Interviewer: The target is an Hcp family type VI secretion system effector from Roseobacter: MPLTGYLKIEDIPGESQRAGHEDEIDVWGMQFDVRQMAGQQIGRGRARARADIDPLVVHKAVDASSPYLADAVWRGKAFPEVTLAVARTSGETSLDYLVITMENVTVTACGFGNEQPGGEDETVFERVELEFEKVSLRYTRQNQGGLPDAEHEVELGG

The starting design is an 88-residue minibinder: SEKMKKEIADILVDAVEEVFDENIVLLRVLKMPGGNLVMARIPYDPEEGTAELVVLINGEEVVKTPKREEIREVVKEVVDELEPYIEN

The two are predicted to dock like this:
């Protein structure tokens, strides 16, 4: 079953008709990286490295949200909370597999890209970057029947 | 598809190369177009010069321990082992 992303930003409508994610922004791709220097403690020292969390990058089709996202970048708008859900969809039902909740979010970039010219099909994606002060990740493992059987959550940043 | 396999392999090679080049621990979570969720956790041991490559694709896990010169070969093994779980 394909995995689908839904980005929810207050006052920026998308085109999703999926139950539980109505009017959210459909996203096709997402990248979220955490980096930490591979640290060594010297004798009596302690680990000095703090994890660096990259801006969240999403890829989406051009849709109703696109002009509002561009406006948000231009005006430097901040949003108290933004949520990205990656869900399995089966018919009209979706089950959130990975939920990323960001606090104090700024849309810092938006732009368009595509696959290299000369491919068989060419699709234009909008690339959007989100910076935030805090983020939580909630992962829900599913059994063979597609039902939740475990949930894990971590909060990062500050 | 072979295009998706290659794309995932390239992403993983880039991630592992960054770990060795920058002496970092990396967690990368990537939802790709076409329905694949790829998570890679790559703890690096600077004293041993080795990395542990933990890859999940759509919930299925493979673990390898490449050295720098083995990156492309090991990533190919990972993608080949996880191929049944990669969506087109």

Where do they meet?

Designer: The binder's first strand pairs with the target strand running from Met30 to Gln36, and nearby binder side chains reach the target's N-terminus, Tyr97 and Leu98. All structures and effects here come from computation, not experiment. Each variant is compared with the baseline, the best design so far.

Interviewer: What does G59I do? The binder's Gly59 sits in a loop, grazing target Tyr97.

Designer: The predicted effect is strongly negative, and no reliable binding pose emerges. The loop may need glycine's backbone freedom, or lack room for a side chain.

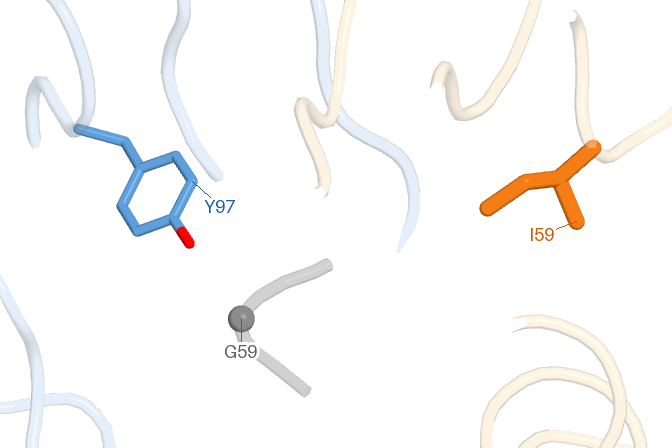
G59I near target Tyr97, overlaid on the earlier pose, with the old side chain gray, the new one orange and target residues blue. In every panel, a dashed line is a polar contact in that particular model; some don't hold up in repeat predictions, and the text doesn't count them.

Interviewer: And E18A? Glu18, in the binder's first helix, forms a salt bridge with target Arg35.

Designer: It ranks far lower, again without a dependable pose. Alanine cannot pair with arginine, so that salt bridge probably helps position the binder.

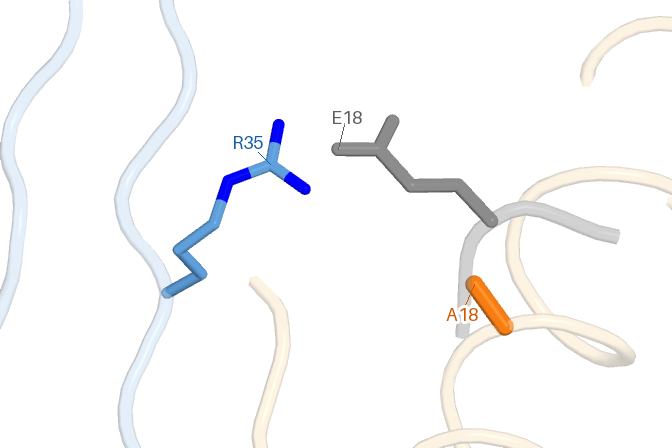
E18A beside target Arg35.

Interviewer: What about R28L with P33V, both in the binder's first strand? Arg28 pairs with target Asp33 but lies near the like charge of Arg35, and Pro33 rests on target Trp28.

Designer: This variant outperforms in silico and becomes the baseline. The pose shifts: binder Leu28 packs against target Val34 and takes over its backbone hydrogen bonding from binder Leu27, while binder Leu26 bonds to target Gln36. Val33 only brushes target Trp28. Relieving charge repulsion or removing a proline from the strand could help, but the two are not separated.

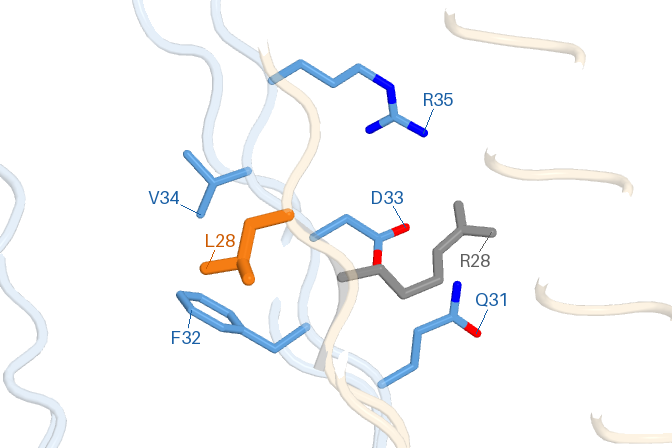
R28L with the target stretch from Gln31 to Arg35.

Interviewer: How does M32F fare? The binder's Met32 bonds to the backbone of target Met30 and nestles among Thr4, Gly5, Val27 through Met30, and Val86.

Designer: It underperforms badly in silico. The ring lies against target Pro2 and Leu3 instead, and binder Gly35 loses its backbone bond to Leu3. In this background, the rigid ring apparently fails to settle where flexible methionine fits.

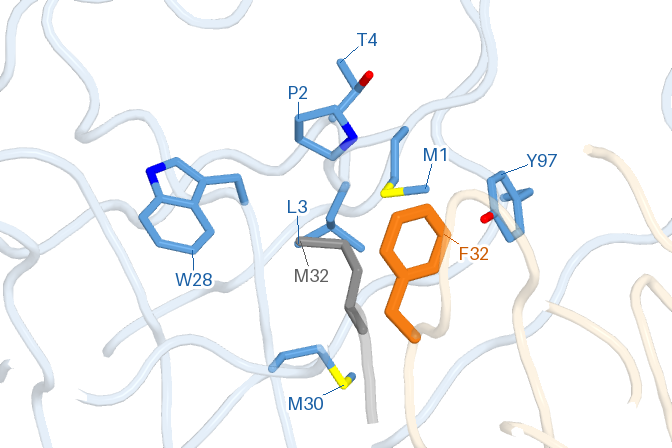
M32F with target residues including Pro2, Leu3, Trp28 and Met30.

Interviewer: And K31R, where the binder's Lys31 leans on target Gln31?

Designer: That is expected to help, so it carries forward. Arg31 keeps the contact and adds a salt bridge to target Asp33, plausibly through its longer reach and broad charged group. Binder Met39 also gains packing on target Tyr139, while binder Val29 leaves Asp33.

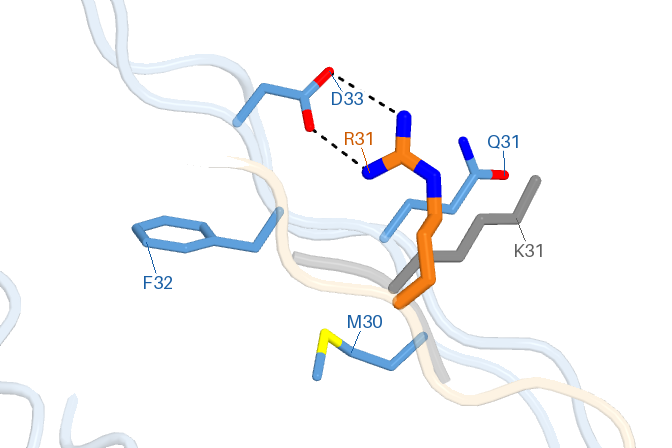
K31R with target Met30, Gln31, Phe32 and Asp33.

Interviewer: What happens with L26R and G59L? The binder's Leu26 makes a backbone bond to target Gln36, and Gly59 now skims target Tyr139.

Designer: The pair ranks much lower and yields no trustworthy pose. I suspect the lost glycine, given G59I, though arginine could contribute.

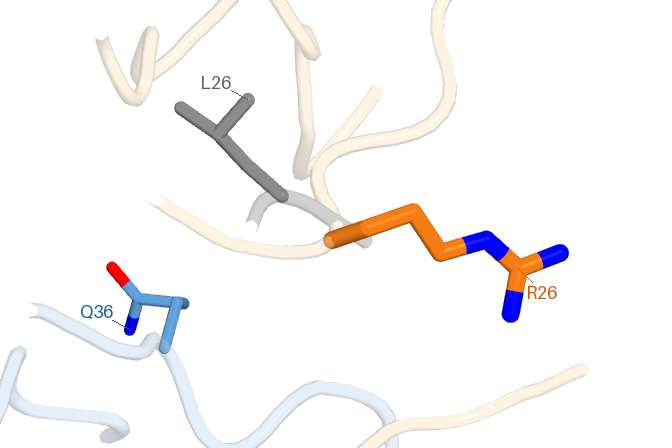
L26R beside target Gln36.

Interviewer: Take L26K, L30I, M32F and V63T together. Binder Leu26 bonds to target Gln36, Leu30 packs on target Met30 and Phe32, and Met32 occupies its pocket by target Trp28 and Val86. Val63, in the fourth strand, has no lasting target contact.

Designer: The predicted effect is positive, and all four enter the baseline. Lys26 retains the backbone bond, Ile30 additionally reaches target Leu98, and Thr63 stays off the interface. Binder Phe32 now fills the pocket, touching target Leu3 through Gly5, Trp28 through Met30, and Val86, with its backbone bond intact.

Interviewer: Why would M32F behave differently here?

Designer: Its neighbors probably matter. Isoleucine favors strands and might seat this segment so the ring fits, but no single substitution can claim the gain.

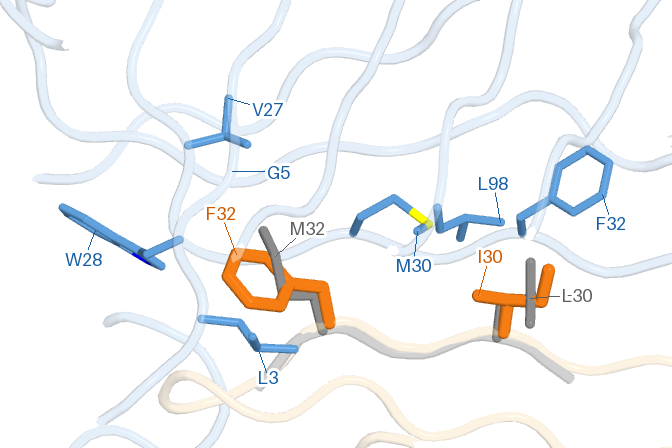
M32F and L30I with target residues including Leu3, Trp28, Met30, Phe32 and Leu98.

Interviewer: What of N23V with L37W? The binder's loop residue Asn23 packs on target Ala38 and bonds to its backbone. Leu37, in the second strand, touches target Val86 and Leu98.

Designer: They are expected to hurt considerably. Val23 keeps the bond but not the packing, and Trp37 trades its hydrophobic partners for target Tyr139. Strand pairing changes too, with binder Lys26 losing its bond to target Gln36. Tryptophan may be too large, although N23V could share responsibility.

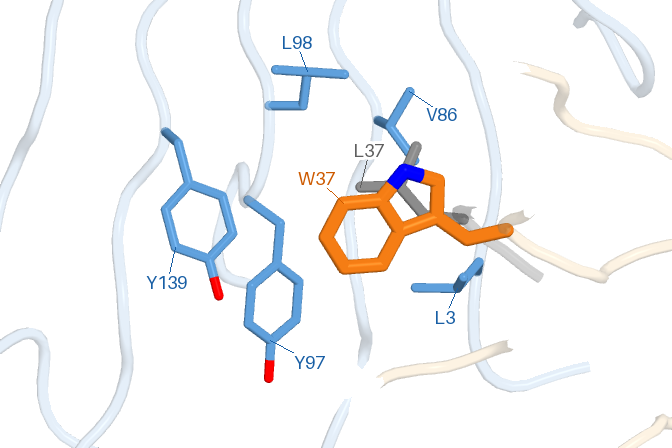
L37W with target Leu3, Val86, Tyr97, Leu98 and Tyr139.

Interviewer: And G35F? This binder loop glycine forms a backbone bond with target Leu3.

Designer: It falls far down the ranking. Phe35 packs on target Pro2, but the Leu3 bond disappears, as does binder Glu87's hold on target Met1. A bulky ring likely prevents the close approach that glycine allows.

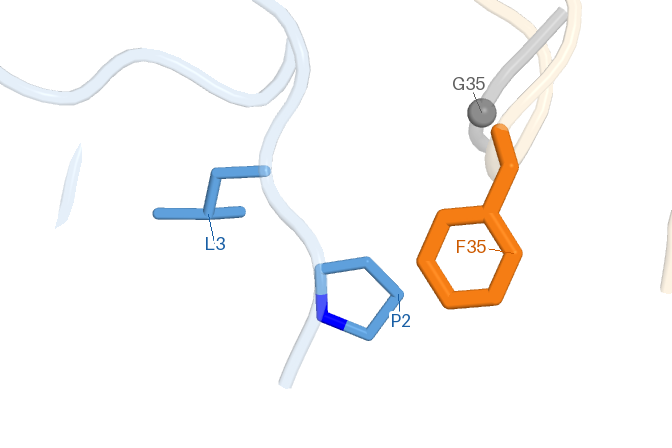
G35F with target Pro2 and Leu3.

Interviewer: How about V25L? The binder's Val25 bonds to target Gln36 and packs on it and Ala38.

Designer: The predicted effect is neutral, so the baseline stands. Leu25 keeps the backbone bond and the Ala38 contact but stops packing on Gln36. The backbone may matter more here than exact side-chain shape.

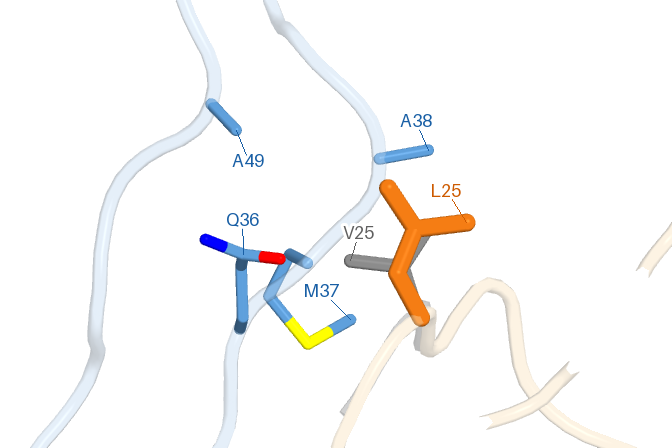
V25L with target Gln36, Met37, Ala38 and Ala49.

Interviewer: And E7Q, in the binder's first helix, where Glu7 has no persistent target contact?

Designer: It ranks about level and is not kept. Gln7 finds no steady partner either, which presumably explains why removing the charge matters little.

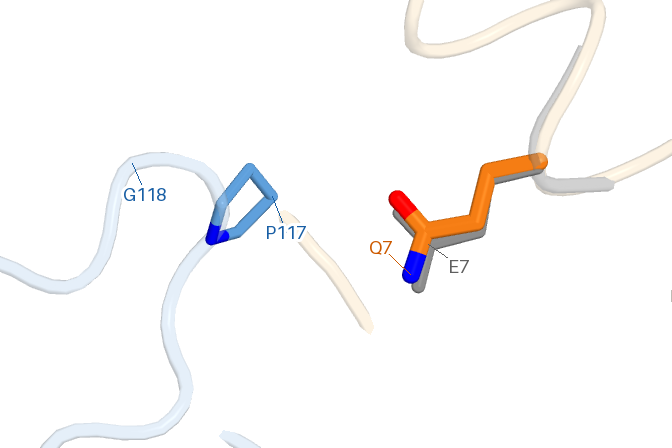
E7Q with target Pro117 and Gly118.

Interviewer: Consider F32Y with L56H. The binder's Phe32 fills the pocket, and Leu56, in the third strand, rests on target Tyr139.

Designer: They perform comparably in silico, leaving the baseline unchanged. Tyr32 preserves the packing and hydrogen-bonds to the backbone of target Leu3 and Gly5. His56 stays on Tyr139 and bonds to target Tyr97, while binder Glu18 loses packing on target Arg35. The new bonds may merely repay the cost of taking polar groups out of water.

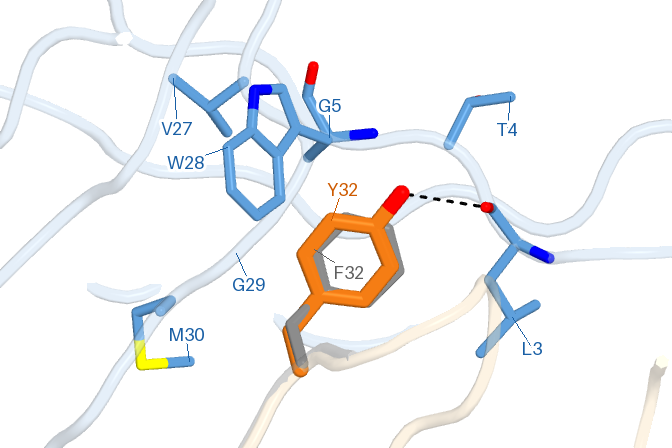
F32Y with target Leu3 through Gly5 and Val27 through Met30.

Interviewer: What about I30L, R31Q, L37F and P46R? Binder Ile30 touches target Met30, Phe32 and Leu98, Arg31 pairs with Asp33, and Leu37 contacts Val86 and Leu98. Pro46, in a loop, has no steady partner.

Designer: The predicted effect is heavily negative. Leu30 loses target Leu98, Gln31 cannot make the salt bridge, Phe37 exchanges target Val86 for Tyr97, and Arg46 hardly reaches target Ala38. Binder Gly35 also loses its backbone bond. These losses plausibly add up, but their shares are unknown.

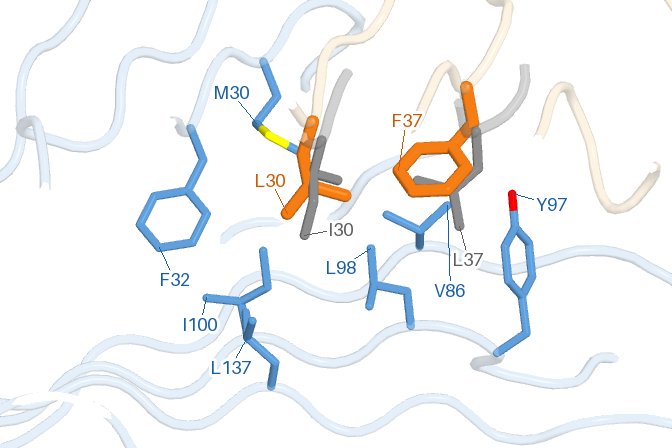
I30L and L37F with target residues including Met30, Phe32, Val86, Tyr97 and Leu98.

Interviewer: And E18K, L27R, I30L and F32I? Binder Glu18 and Leu27 both contact target Arg35, Ile30 reaches target Leu98, and Phe32 spans the pocket.

Designer: That variant underperforms by a wide margin in silico. Lys18 loses steady contact, and Arg27 pairs with target Asp33 but sits near Arg35's positive charge. Leu30 keeps its contacts this time, while Ile32 packs only on target Gly29, Met30 and Val86. Poor charge matching and an underfilled pocket are both reasonable explanations.

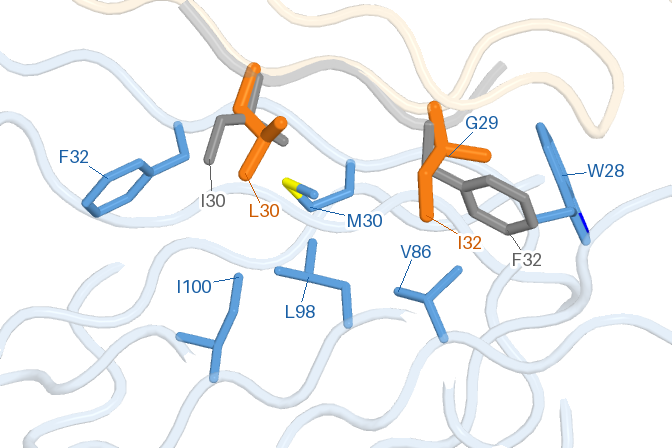
F32I and I30L with target residues including Trp28, Met30, Phe32, Val86 and Leu98.

Interviewer: What do V25L, F32W, G59Q and E87M do? Binder Val25 lies along target Gln36 and Ala38, Phe32 is in the pocket, and Gly59 grazes target Tyr139 and Arg141. Glu87, in a loop, bonds to target Met1's backbone and packs on Met1 and Pro2.

Designer: Together they are expected to hurt severely, with no convincing pose. V25L alone is neutral, so suspicion falls on another replacement of Gly59, a possibly oversized tryptophan, or the loss of Glu87's hydrogen bond.

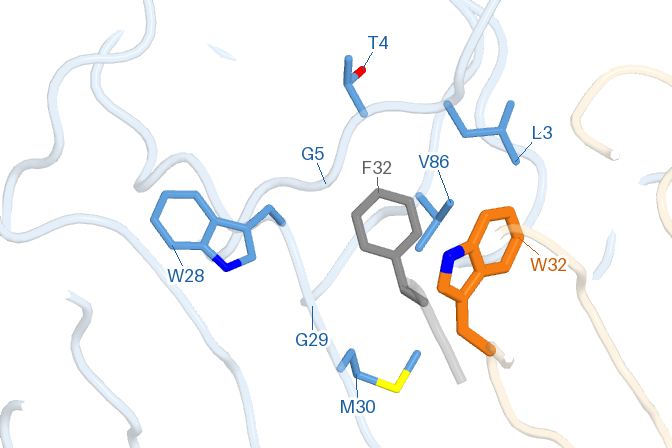
F32W overlaid on the earlier pose, with target residues including Leu3, Trp28, Met30 and Val86.

Interviewer: Which design comes out on top?

Designer: The one carrying L26K, R28L, L30I, K31R, M32F, P33V and V63T. It ranks far above the start, and its interface is confidently predicted.

Its sequence is: SEKMKKEIADILVDAVEEVFDENIVKLLVIRFVGGNLVMARIPYDPEEGTAELVVLINGEEVTKTPKREEIREVVKEVVDELEPYIEN

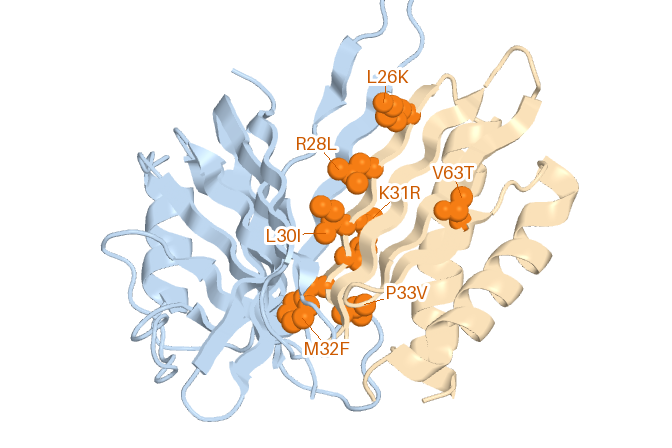
The final complex, with the target pale blue, the binder pale orange and side chains that differ from the start as orange spheres.

Interviewer: So what does this target want from a binder?

Designer: The predictions favor a strand paired with the target's backbone from Met30 to Ala38, using binder positions 23, 25, 26, 28, 30 and 32. The best design puts hydrophobic side chains along it: leucine at 28 against target Val34, isoleucine at 30 reaching Leu98, and phenylalanine at 32 in the pocket by Trp28. Tyrosine also appears tolerated at 32, though an aromatic ring's fit depends on the surrounding sequence. Binder Leu37 covers target Val86 and Leu98.

They also favor complementary charges, with binder Glu18 facing target Arg35 and binder Arg31 facing target Asp33. Keep the binder's glycines at 35 and 59, since every variant replacing either ranks far lower. With less certainty, because these substitutions come in groups, avoid positive charge at 18 or 27, large aromatics at 37, and isoleucine or tryptophan at 32.